# Substitutions in a minibinder designed against SdhE

The target was FAD assembly factor SdhE from a Gammaproteobacteria bacterium.

Target sequence: MSEPTYSVEKLRWRCRRGMLELDVLFQHYLSEHYPADDSADQQRFCDLLDEQDPVLQRWLLQGVEHPDPDFRPLISRIRSAY

Starting binder sequence: SSDDERRRIRRMLRILVKQVPVVKREIERVRREGDDPEDLEFLKEMLRYFQEAIRAMRRKLAQD

Structure prediction before any mutation:
């Protein structure tokens, strides 16, 4: 069962983490990939935004693999800003 | 190391420079089409934040 995903406008507030490296990656993904990703990946992105910043830093900045392989393509697209 | 930090700064700078025009286009779109003044102010704050970060990173690169 798929929930409706949030619009870009509603997600902007959630993407501002106060750490420049995360803020830049999330803004890049939100502008370049999120509108075109399918609803499952859009929901996974929303789920990522619910995580605490130290956890996000491990997956997005430090190369620790996400435990759910279904998140791997999404993580890769977010990291593609680099 | 100092070389690693400079490479990270250049990479971040490239992304930030690409995002400034994207944010500017979103500001214009929201001004024209939006009905949420808080979203407009958030975007303006984000633009200032990115522009300040660009200036700071350029200063760090120029010091060496």
């Amino acid at each position: 069962m798929s929930e409706p995903t949030y619009s870009v406008e509603k997600l902007r507030w959630r993407c501002r983490r106060g750490m420049l490296e995360l803020d830049v990656l999330f803004q890049h993904y939100l502008s370049e990939h999120y509108p075109a990703d399918d609803s499952a990946d859009q929901q996974r992105f929303c789920d990522l935004l619910d995580e605490q910043d130290p956890v996000l830093q491990r997956w997005l900045l430090q190369g620790v693999e996400h435990p759910d392989p279904d998140f791997r393509p999404l993580i890769s697209r977010i990291r593609s800003a680099y | 190391s100092s070389d690693d930090e400079r490479r990270r700064i250049r990479r971040m700078l490239r992304i930030l420079v690409k995002q400034v025009p994207v944010v500017k286009r979103e500001i214009e779109r929201v001004r024209r089409e939006g009905d949420d003044p808080e979203d407009l102010e958030f975007l303006k704050e984000m633009l200032r934040y990115f522009q300040e970060a660009i200036r700071a990173m350029r200063r760090k690169l120029a010091q060496d």

All complex structures and all effects on binding described here were predicted, not measured.

## Design 1

Met12Lys + Leu43Tyr produced a large predicted loss of affinity, and the starting sequence remained the working design. Binder Met12 had rested against target Leu20, Glu21, Val24 and Tyr82, and binder Leu43 against target Arg12. The variant could not be placed reliably. A charge on that largely nonpolar patch may have been costly, as may the added bulk at position 43.

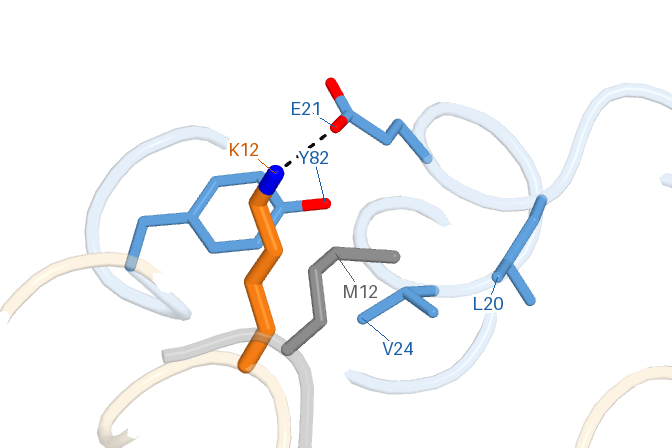
Met12Lys beside target Leu20, Glu21, Val24 and Tyr82, with the old side chain gray, the new one orange and target residues blue. Only one of the repeated predictions is pictured each time, with dashes for its possible hydrogen bonds; the text counts only contacts that most of the models share.

## Design 2

Gln19His + Leu43Trp underperformed the working design in silico and was set aside. The substitutions replaced binder Gln19, which hydrogen-bonded to target Ser31, and put a large ring where leucine had met target Arg12. The modelled complex was too uncertain to show which mattered.

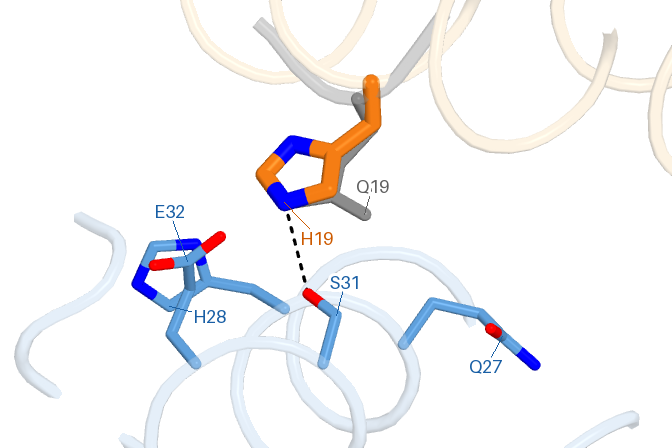
Gln19His with target Gln27, His28, Ser31 and Glu32.

## Design 3

Gln19Met + Glu26Arg was less likely to bind, by the model, and was not kept. Binder Glu26 had formed a salt bridge with target Arg12 while lying near the like-charged target Glu9. Arginine would reverse both relationships, and methionine would forfeit the hydrogen bond to target Ser31, but no dependable binding geometry emerged to confirm either effect.

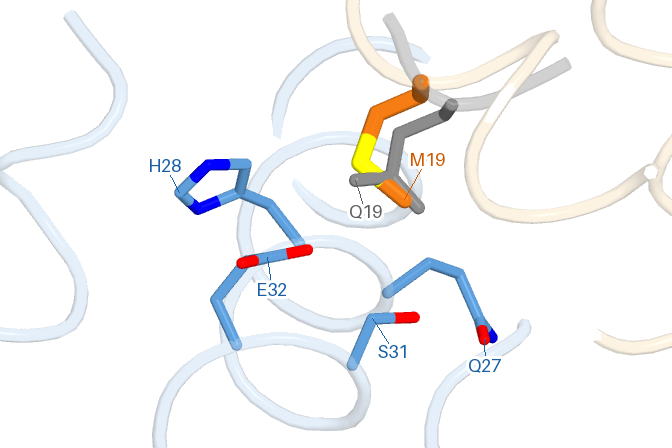
Gln19Met with target Gln27, His28, Ser31 and Glu32.

## Design 4

Glu26Lys + Met57Leu left predicted affinity about the same, so the working design stood. Binder Lys26 placed a positive charge near target Arg12 instead of a salt bridge, and binder Arg29 lost its pairing with target Glu9. Repulsions between binder Glu26 and target Glu9, and between binder Arg29 and target Arg12, also disappeared, perhaps balancing the losses. Either residue at binder position 57 only grazed target Leu20.

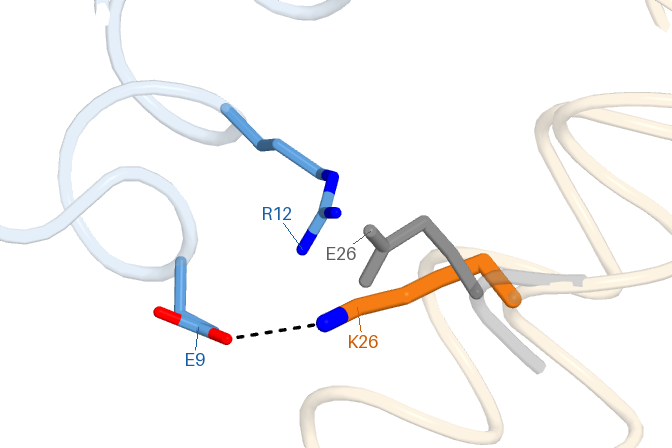
Glu26Lys with target Glu9 and Arg12.

## Design 5

Gln19Met + Ala56Arg increased predicted affinity and became the working design. Binder Met19 exchanged the hydrogen bond to target Ser31 for packing against target Gln27 and His28, while binder Arg56 only brushed target Leu20. A flexible nonpolar chain plausibly suited these side chains better than an exposed hydrogen bond did. Gln19Met had also appeared in Design 3, however, so its partner substitution evidently mattered.

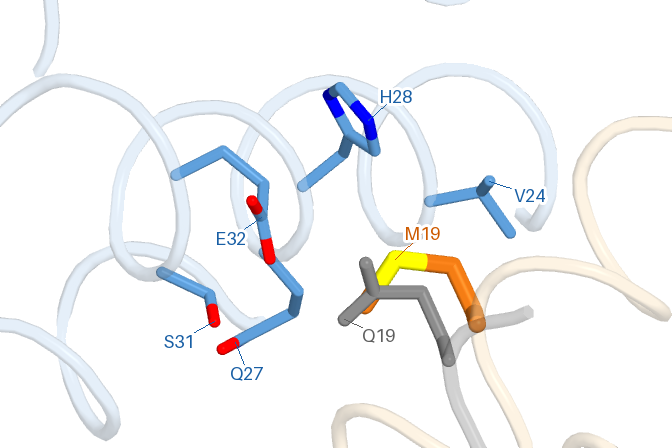
Gln19Met with target Val24, Gln27, His28, Ser31 and Glu32.

## Design 6

Val22His + Phe50Trp was predicted to weaken binding and was discarded. Binder His22 gained a hydrogen bond to target Glu32, but Trp50 kept only target Val24 and Gln27, losing phenylalanine's contact with Leu20. Binder Tyr49 also lost its contacts with target Leu20 and Asp23, and binder Met19 left target Gln27. The larger ring may have displaced its neighbors.

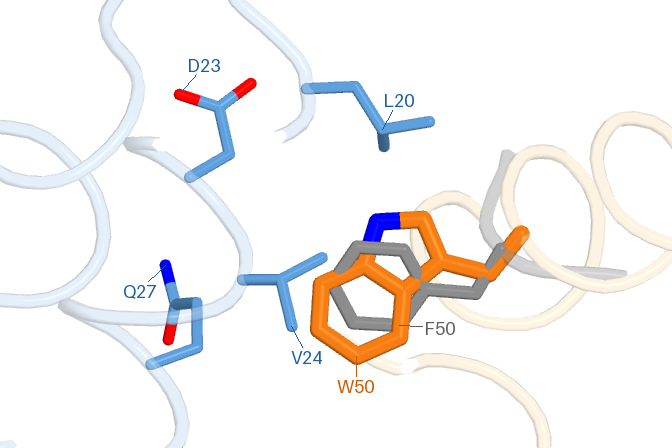
Phe50Trp with target Leu20, Asp23, Val24 and Gln27.

## Design 7

With Leu16Glu + Met46Gln, predicted affinity fell sharply, and the pair was dropped. Binder Leu16 had covered target Leu20 and Val24, and binder Met46 had lain against target Gln27. No reliable complex was obtained. Burying a carboxylate against aliphatic side chains is unfavorable and was a likely cause, although glutamine may have contributed.

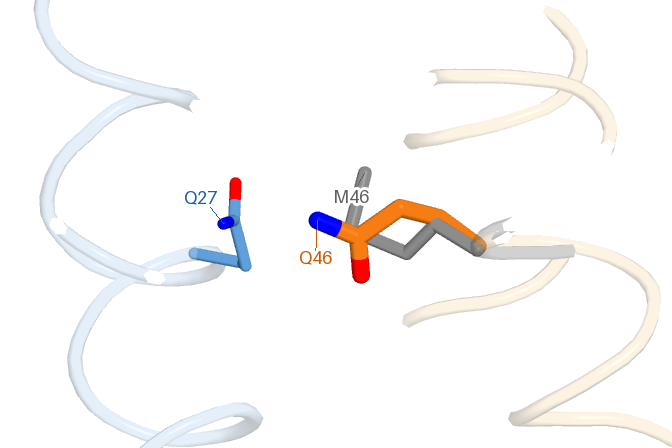
Met46Gln near target Gln27, with the variant superimposed on the earlier design's pose.

## Design 8

Leu16Met + Glu38Tyr underperformed by a wide margin in silico, leaving the working design unchanged. Binder Met16 met target Leu20 and Val24 as leucine had, and binder Tyr38, like the glutamate before it, scarcely reached target Trp13. The contacts did not explain the loss.

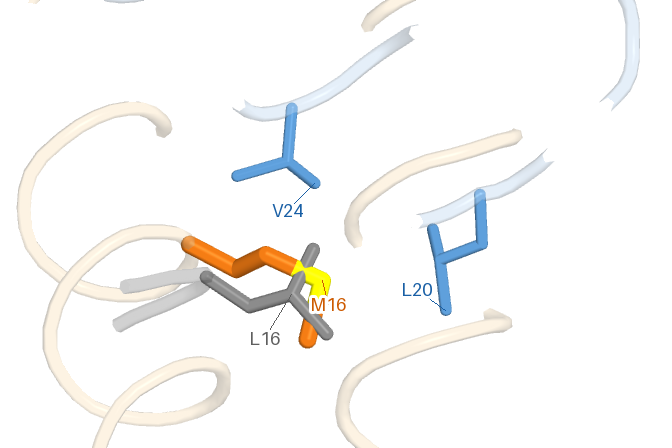
Leu16Met with target Leu20 and Val24.

## Design 9

Arg29Lys + Phe42Asn gave a predicted loss and was not retained. Binder Phe42 had spanned target Arg12, Trp13 and Arg16, whereas Asn42 reached only Trp13. Binder Lys29 did not maintain the salt bridge to target Glu9, and among other shifts, binder Asp39 lost its bridge to target Arg12. An aromatic face can pack against both arginine and tryptophan, which a small amide probably could not reproduce.

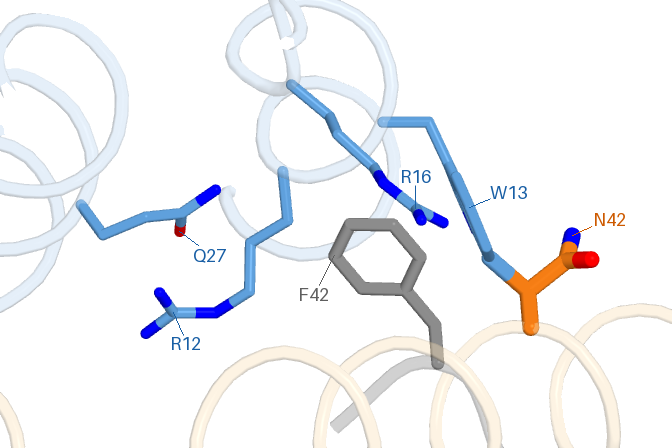
Phe42Asn with target Arg12, Trp13, Arg16 and Gln27.

## Design 10

Ile15Leu + Glu45Asp was predicted to strengthen binding, and both substitutions entered the working design. Binder Leu15 retained contact with target Val24 and Ala81 and reached His28 in place of Tyr82. Binder Asp45 made no persistent contact, where glutamate had grazed target Arg16. Leucine's different branching and greater helix propensity may have helped, though neither substitution was tested alone.

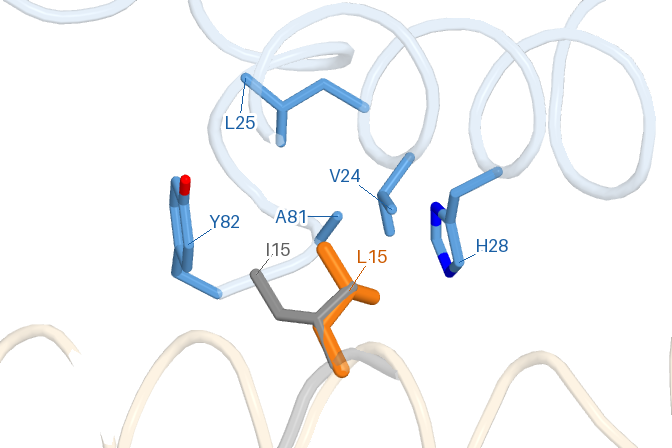
Ile15Leu with target Val24, Leu25, His28, Ala81 and Tyr82.

## Design 11

Met19Ala + Phe42Ile was far less likely to bind, by the model, and was rejected. Binder Ala19 no longer reached target Gln27 or His28, and binder Ile42 held target Arg12 and Trp13 but not Arg16. Binder Leu15 also lost target His28. New contacts, including a salt bridge from binder Arg25 to target Glu32, apparently could not offset smaller side chains on both helices.

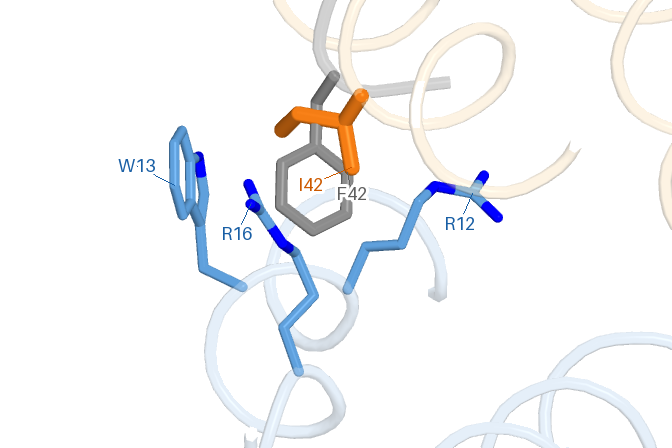
Phe42Ile with target Arg12, Trp13 and Arg16.

## Design 12

Met12Glu + Leu43Ile caused a steep decrease in predicted affinity and was not carried forward. Its placement on the target was uncertain. Binder Met12 had packed against target Glu21, Val24 and Tyr82, so glutamate would bring negative charge to nonpolar surface and to another carboxylate. As in Design 1, binder Leu43, the neighbor of target Arg12, changed too, obscuring the cause.

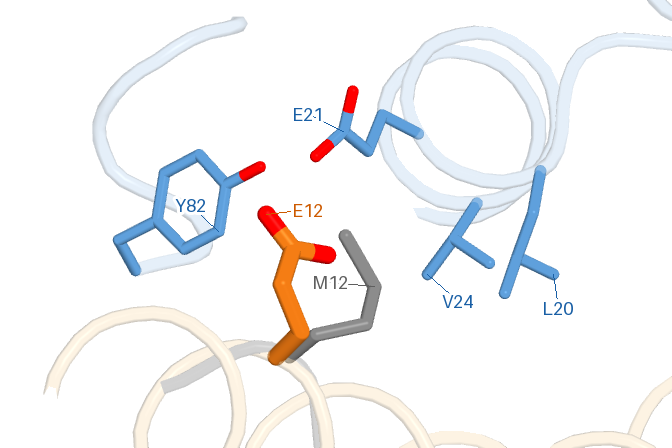
Met12Glu near target Leu20, Glu21, Val24 and Tyr82, with the variant superimposed on the earlier design's pose.

## Design 13

For Leu43Asn + Ala53Thr the predicted loss was large, and the working design was retained. Binder Asn43 largely withdrew from target Arg12, and binder Asp39 lost its salt bridge to that residue. Binder Thr53 contacted target Leu20 as alanine had. A looser hold on target Arg12 was one possible cause, and the poorer helix propensity of both new residues was another.

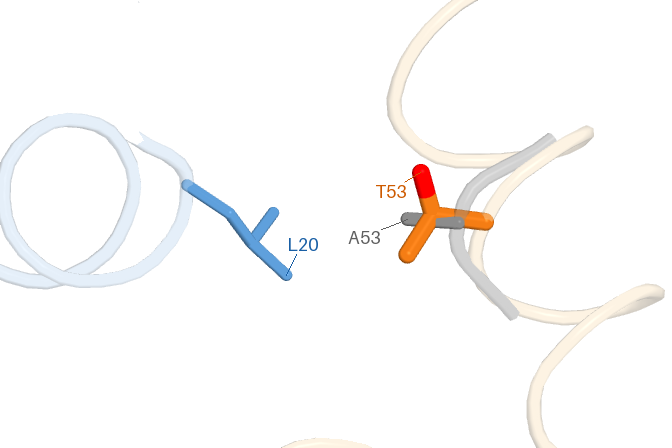
Ala53Thr with target Leu20.

## Design 14

Asp39Tyr + Ala53Gly yielded a predicted gain and was adopted as the working design. Binder Asp39 had paired with target Arg12 but sat near the like-charged target Glu9. Tyr39 packed against both and hydrogen-bonded to Arg12, plausibly adding buried surface while removing repulsion. Binder Gly53 drew back from target Leu20, which binder Met12 now contacted in place of Val24. Binder Leu15 gained target Leu25, and binder Glu26 lost its salt bridge to target Arg12.

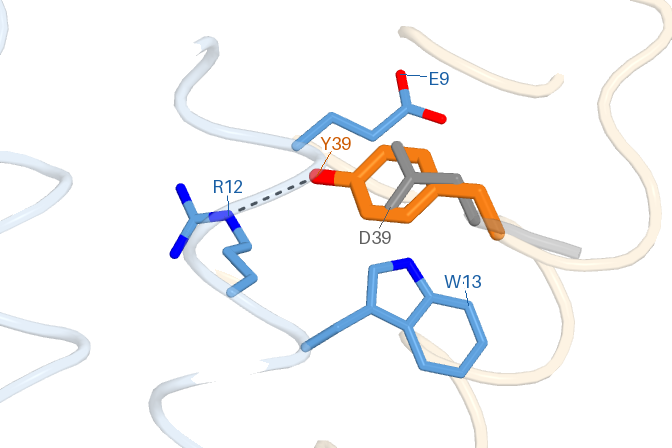
Asp39Tyr with target Glu9, Arg12 and Trp13.

## Design 15

Met46Leu + Met57Tyr performed about as well as the working design in silico and did not replace it. Binder Leu46 preserved the contact with target Gln27. Binder Tyr57 newly packed against target Leu20 and Glu21 and hydrogen-bonded to Glu21, but binder Met12 and Arg8 lost their respective packing on those residues. The tyrosine seemed to take over surface that was already covered.

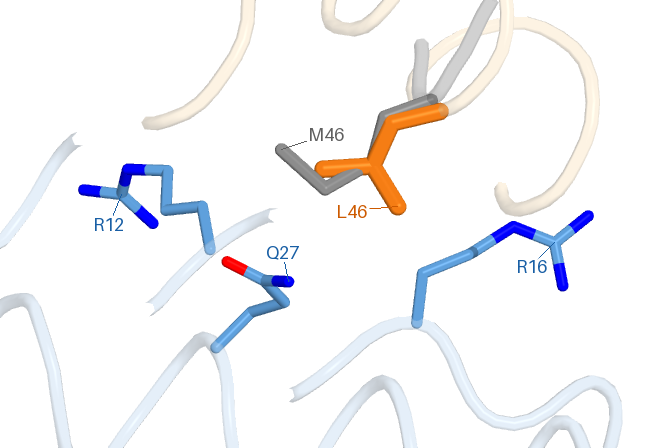
Met46Leu with target Arg12, Arg16 and Gln27.

## Design 16

Arg8Tyr + Leu15Phe was predicted to weaken binding greatly and was set aside. Binder Tyr8 replaced the salt bridge to target Glu21 with a hydrogen bond and reached target Tyr82. Binder Phe15 kept target Val24, Leu25, His28 and Ala81 but lost Tyr82. Binder Met12 and Lys18 lost packing on target Leu20 and His28, respectively. Crowding by the rings may have contributed, but these modest shifts did not clearly account for the size of the loss.

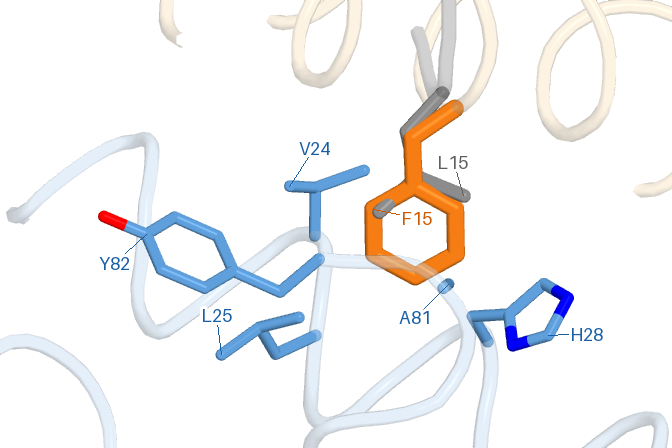
Leu15Phe with target Val24, Leu25, His28, Ala81 and Tyr82.

## Design 17

Tyr49Ser + Met57Tyr made little difference to predicted affinity and was not adopted. Binder Ser49 gave up tyrosine's packing on target Arg16, Leu20 and Asp23, along with hydrogen bonds to Asp23 and the Leu20 backbone. Binder Tyr57 packed against and hydrogen-bonded to target Glu21, which lost its salt bridge to binder Arg8. Either Tyr57 compensated, or Tyr49 contributed less than its contacts suggested.

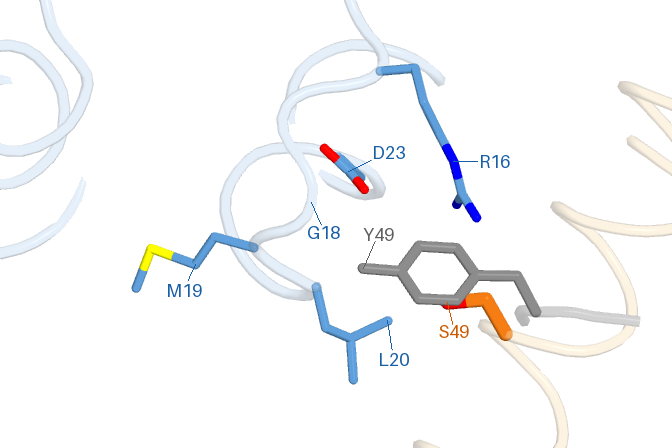
Tyr49Ser with target Arg16, Gly18, Met19, Leu20 and Asp23.

## Design 18

Tyr39Asn + Met46Phe strongly decreased predicted affinity and was discarded. Binder Asn39 lost target Arg12 and only skimmed Glu9, while binder Phe46 contacted target Arg16 as well as Gln27. Binder Glu26 and Leu43 re-engaged target Arg12, but binder Lys18 lost its hydrogen bond and packing with target His28. The result was consistent with a valuable role for Tyr39, although the bulk of Phe46 could also have been responsible.

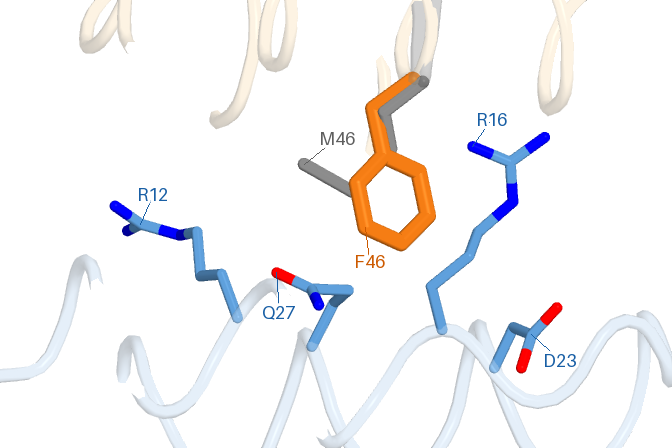
Met46Phe with target Arg12, Arg16, Asp23 and Gln27.

## Final design

Design 14 was the best overall. It carried Ile15Leu + Gln19Met + Asp39Tyr + Glu45Asp + Ala53Gly + Ala56Arg, had a confidently modelled interface and far outperformed the starting binder in silico.

Final binder sequence: SSDDERRRIRRMLRLLVKMVPVVKREIERVRREGDDPEYLEFLKDMLRYFQEGIRRMRRKLAQD

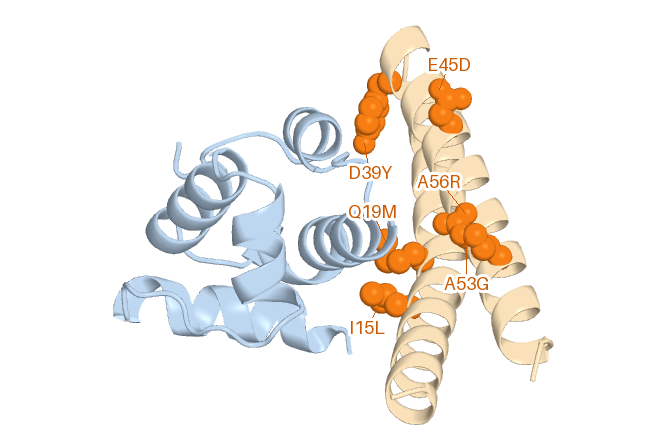
The final complex, with the target pale blue, the binder pale orange and side chains that differ from the start shown as orange spheres.

## What the predictions favored at this site

On the binder's first helix, the predictions favored nonpolar, nonaromatic side chains: Met12 and Leu16 around target Leu20 and Val24, Leu15 among target Val24, Leu25, His28, Ala81 and Tyr82, and Met19 against target Gln27 and His28. Binder Arg8 and Lys18 flanked this patch with polar contacts to target Glu21 and His28, respectively.

On the second helix, they favored aromatic rings: Tyr39 against target Glu9 and Arg12, Phe42 across target Arg12, Trp13 and Arg16, and Phe50 over target Leu20, Val24 and Gln27. Methionine or leucine at binder position 46 suited target Gln27. Binder Tyr49 hydrogen-bonded to target Asp23 but was replaceable when Tyr57 was present.

Predicted losses accompanied charges at binder positions 12 and 16, even methionine at 16, larger rings at 15, 46 and 50, small side chains at 19, 42 or in place of Tyr39, and every replacement of Leu43. Because substitutions came in pairs, each of these preferences remained an inference. Overall, the predictions favored close packing by well-sized side chains, even on charged target residues, over added polar contacts at the edge.